The target, a DUF5071 domain-containing protein from Bacteroidota: MNLQDLVPKEKGDDQNIRKLKKLSFEEIQPIIPNLLMWLQDINWPIATDVADVLEPFSDKLTPYLMEIFKTKDGMWKYWILTIYGRETRDEIFLKEITRIATIPTRDEVECEVDLEAQAILNGDYK

The starting minibinder, 71 residues long: QARPISKRMLRIYLRYAKRLARRARRRGDPDRADALERLARWIEARLDDPSYNPRGVRPDAFLDEFQRFVQ

The site is a largely hydrophobic surface formed by target I42, P45, Y78, W79 and I83, bordered by charged residues such as D49, R86 and E112. The binder lays helix 1 across it. All structures and binding effects described here are computed, not measured. Each step makes one or more swaps in the current lead, the best binder so far.

What happens when helix 1 takes Y16F and R23Y? The pair is expected to reduce affinity and is dropped. Binder Y16 rested against target Y78 and W79, while R23 formed a salt bridge with target E112. The variant cannot be placed reliably, so the lost hydroxyl, the lost charge or both may be responsible.

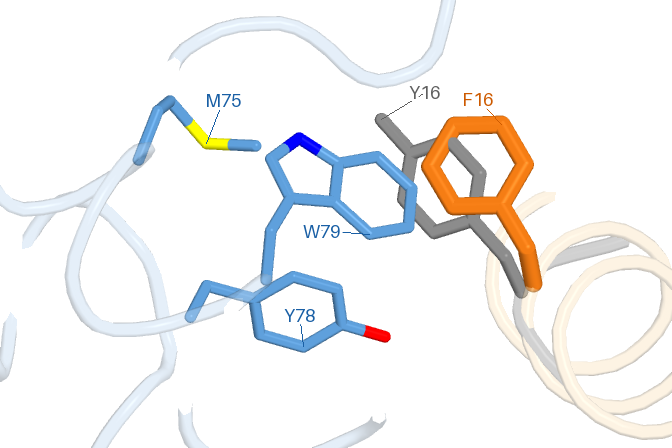
Y16F is overlaid on the earlier pose beside target M75, Y78 and W79, with the old side chain gray, the new one orange and target residues blue. In every panel, a dashed line is a polar contact in that particular model; a bond that most other predictions lack is treated as absent in the text.

How do R15D and P59K fare? They are predicted to be helpful, and the variant becomes the current lead. Binder position 15 gives up hydrogen bonds to target T82 but turns a like-charge encounter with target R86 into a salt bridge. On helix 3, K59 adds a salt bridge to target D49 and hydrogen bonds to target T48 and the P45 backbone. The pose shifts too, so neither swap earns sole credit.

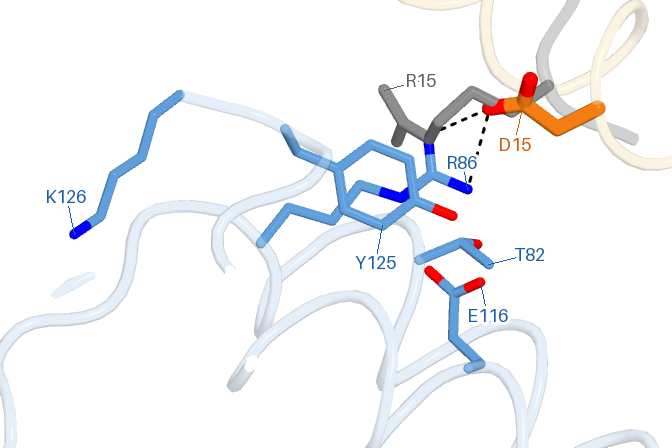
R15D is shown with target T82, R86 and K126.

What comes of R3P, P50N and V70L? The trio is predicted to be harmless but brings no gain, so it is not kept. Loop residue R3 loses salt bridges to target D14 and D49, suggesting they are dispensable. Binder position 50 stays clear of the target, and position 70 still only grazes target N43.

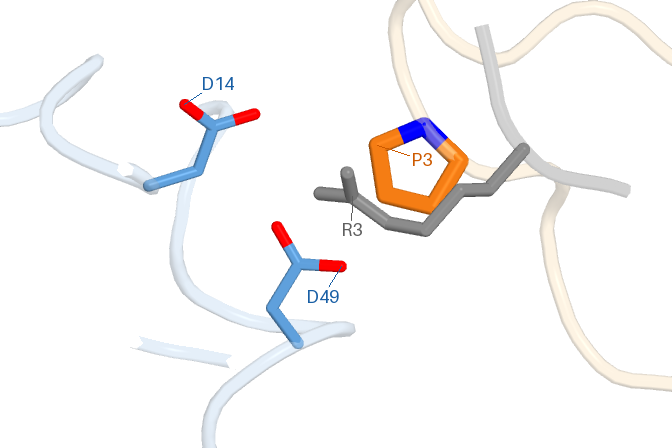
R3P appears with target D14 and D49.

Do K59R and Q67N in helix 3 change anything? Predicted affinity stays about level, and the current lead stands. Arginine keeps the positive charge and reproduces the lysine's contacts. The shorter N67 touches target N43 without the former hydrogen bond to its backbone.

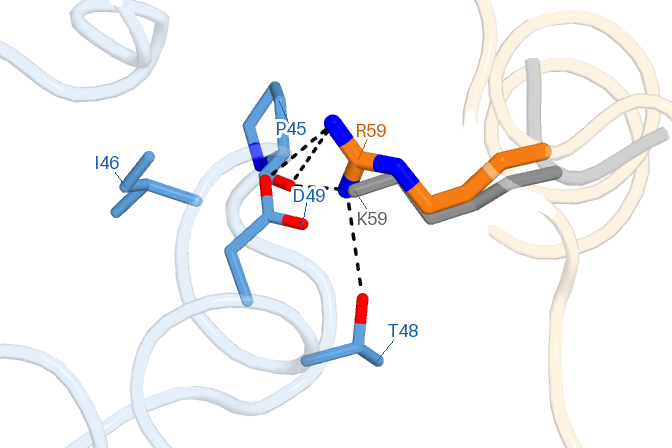
K59R is drawn with target P45, T48 and D49.

What does Y16V do alone? It is expected to reduce affinity sharply and is rejected. The tyrosine ring lay against target M75, Y78 and W79, a patch that valine is probably too short to cover. No dependable pose emerges for the variant.

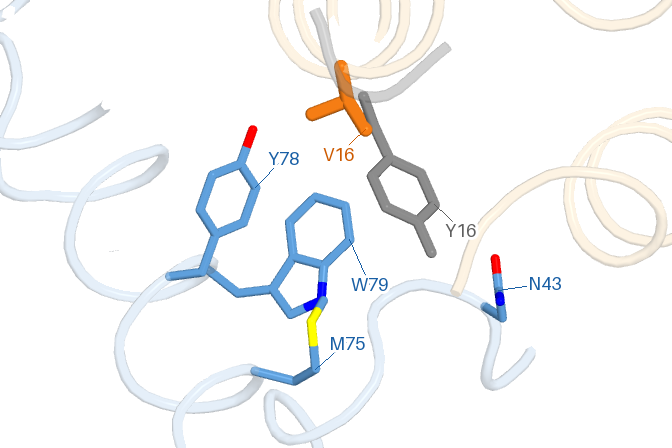
Y16V is shown beside target M75, Y78 and W79.

How does the binder respond to R19N with L63I? This step is predicted to be harmful, so neither swap stays. N19 hydrogen-bonds to target Y78 but lacks the arginine's salt bridge to target E112. Binder position 63 leaves target P45 and merely brushes target N43. Either loss could matter.

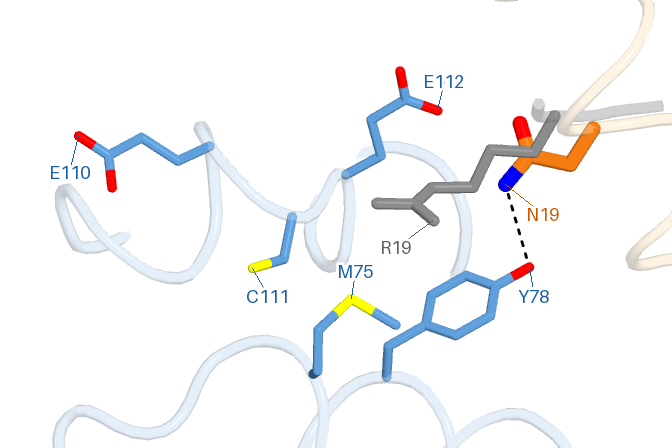
R19N appears with target Y78, E110 and E112.

And I12E together with R23N? They are predicted to be very harmful and are discarded. Binder I12 nestled against target W79, T82 and I83, and R23 hydrogen-bonded to the backbone of target E110. Burying a carboxylate at position 12 is plausibly costly, but with two swaps and no reliable pose, that remains an inference.

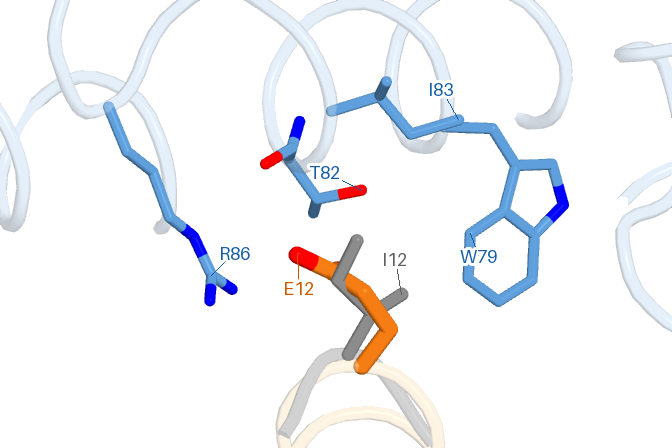
I12E is overlaid on the earlier pose near target W79, T82 and I83.

What follows from Y13F and R22Y? Affinity is expected to hold about steady, leaving the current lead in place. F13 loses the hydroxyl's hydrogen bond to the backbone of target I42 but still lies against target I42 and T48, so that bond seems unnecessary. Binder position 22 makes no lasting contact either way.

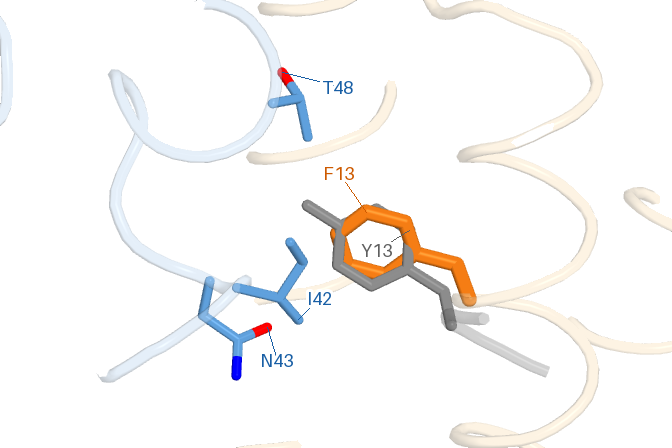
Y13F is drawn with target I42, N43 and T48.

What if Y13F comes with R8K instead? This pairing is expected to enhance affinity, and both swaps carry forward. K8 keeps the hydrogen bond to the backbone of target I83, settles against that residue and forms a salt bridge with target E55. Given the previous step, the lysine is the likelier contributor.

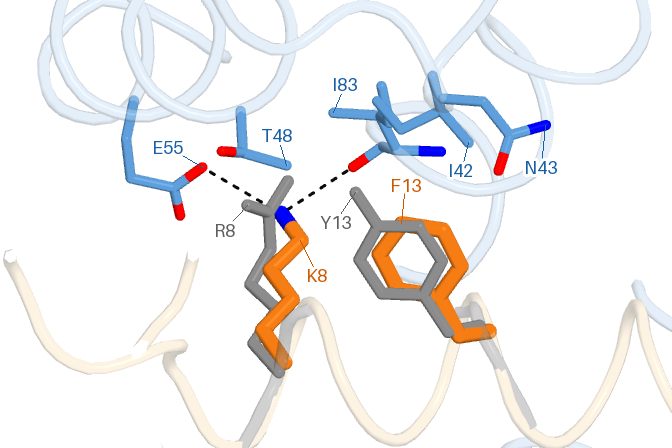
Y13F and R8K appear with target I42, T48, E55 and I83.

Where do F13Y and K59N take the design? They are expected to reduce affinity and are set aside. Y13 regains its backbone hydrogen bond, while N59 keeps its hydrogen bonds but loses the salt bridge to target D49. Since lysine and arginine both served here, the missing charge is the probable cause.

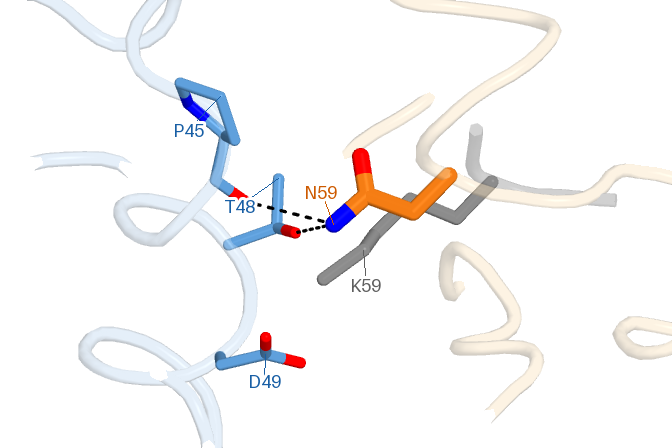
K59N is shown with target P45, T48 and D49.

Does the single swap R11Y matter? It is predicted to be harmful, so R11 stays. Both side chains only skim target R86 from helix 1, and the contacts do not explain the result.

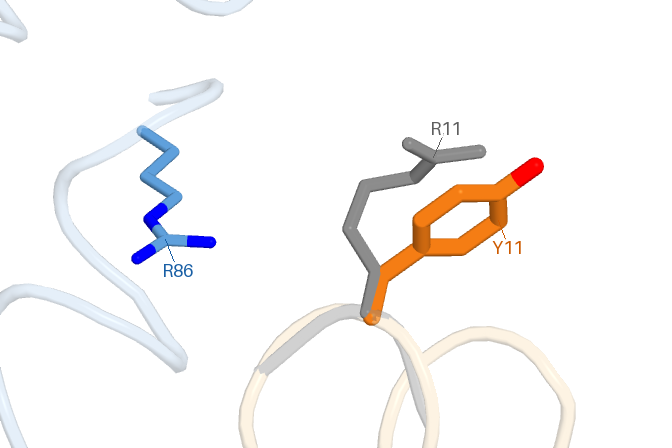
R11Y is drawn beside target R86.

What about M9F, also in helix 1? This swap is expected to enhance affinity and joins the current lead. Methionine touched target I42 and T48, and phenylalanine reaches target A51 and I83 as well, apparently filling the nonpolar surface more fully. Binder R19 also gains contact with target L115 and E116.

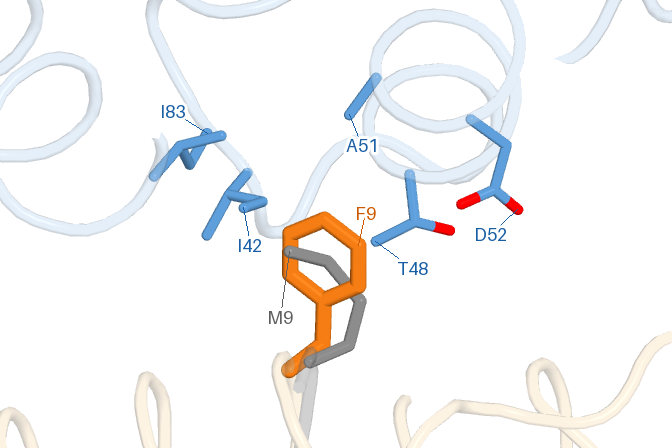
M9F appears among target I42, T48, A51 and I83.

How do Y16A and D60Y work out? The combination is predicted to be very harmful and is abandoned. A16 retains contact with target W79 but loses target M75 and Y78, while Y60 newly meets target P45. The earlier valine result points to the missing ring at position 16.

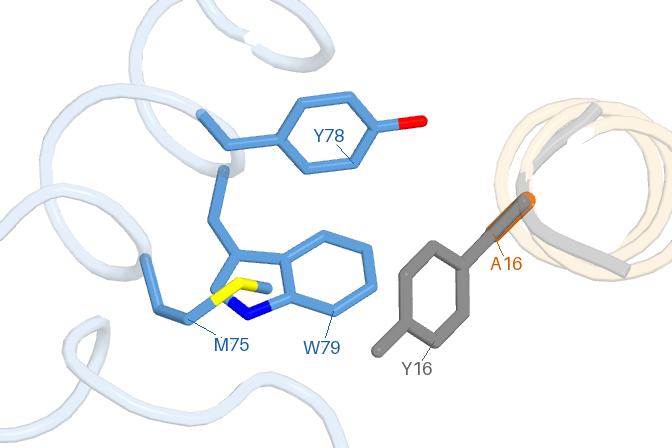
Y16A is shown with target M75, Y78 and W79.

Suppose D60Y comes with L10I and F13M? That step is predicted to be helpful, and all three swaps are kept. Y60 again lies against target P45, where aspartate had no stable contact, and aromatic rings often pair well with proline. M13 maintains contact with target I42, and I10 stays off the interface. Y60 is a plausible source of the gain, though it is not tested alone.

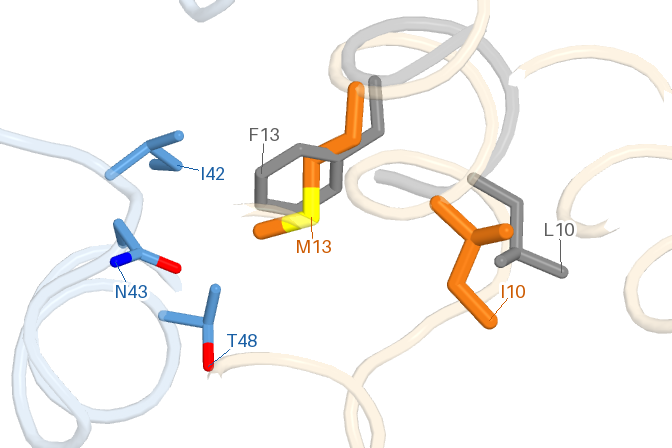
F13M and L10I are drawn with target I42, N43 and T48.

What is the effect of P4G, A45R and D48E? They are expected to enhance affinity and are adopted. Loop residue G4 just brushes target D52, while binder R45 and E48 in helix 2 have no steady partner on the target. Binder R23 even loses a salt bridge to target E112, so the contacts leave this gain unexplained.

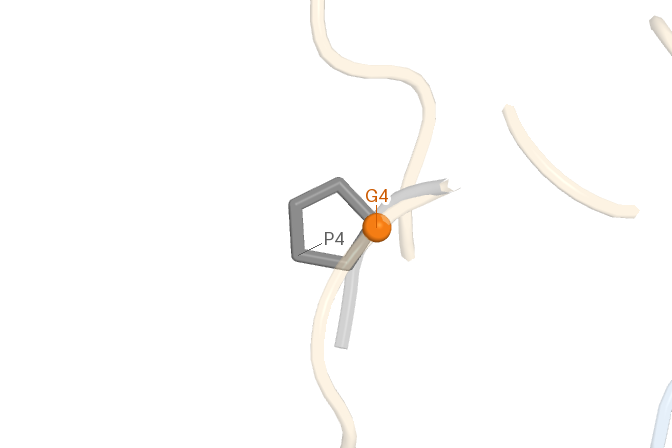
P4G is shown with no target residue near enough to draw.

How do L63S and F66L play out in helix 3? They are expected to reduce affinity greatly and are not retained. S63 trades contact with target P45 for a hydrogen bond to the backbone of target N43, and L66 still touches that asparagine. Binder R19, R23 and Q67 also lose contacts. Reduced hydrophobic bulk may be to blame, but the two swaps cannot be separated.

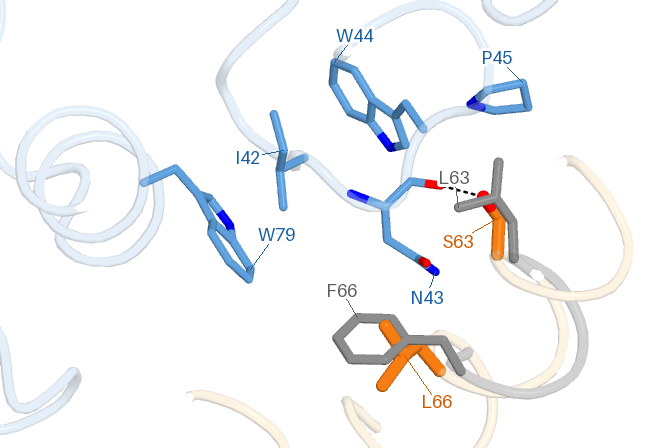
L63S and F66L appear with target N43, W44 and P45.

The best design overall carries P4G, R8K, M9F, L10I, Y13M, R15D, A45R, D48E, P59K and D60Y, and is predicted to bind far better than the start.

Its sequence: QARGISKKFIRIMLDYAKRLARRARRRGDPDRADALERLARWIERRLEDPSYNPRGVRKYAFLDEFQRFVQ

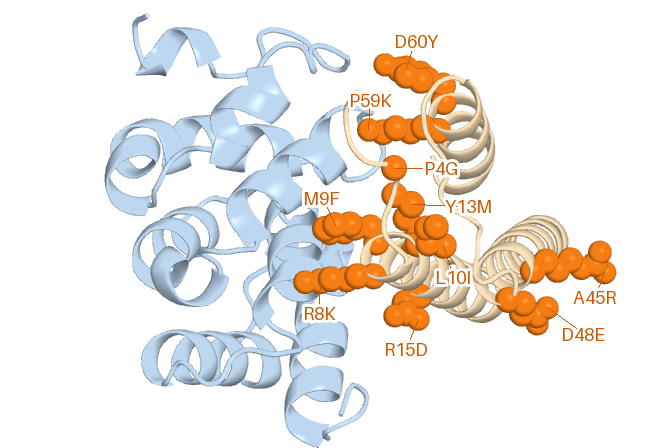
The final complex shows the target in pale blue and the binder in pale orange, with side chains that differ from the start as orange spheres.

The predictions favor a hydrophobic face on binder helix 1: phenylalanine at 9 against target I42, A51 and I83, isoleucine at 12 against target W79, and tyrosine at 16 across target M75, Y78 and W79. Position 13 accepts an aromatic ring or methionine. Around this core they favor complementary charges, with aspartate at 15 facing target R86, arginine at 19 facing target E112 and E116, and lysine or arginine at 59 facing target D49. Lysine appears to suit position 8, beside target I83. On helix 3, they favor bulky side chains at 60, 63 and 66 covering target P45 and N43.

The swaps to avoid are those that shrink binder Y16 or put tyrosine at 11. With less certainty, since the evidence comes from paired swaps, the predictions also disfavor a charge at 12, neutral residues at 19 or 59, and smaller side chains at 63 and 66.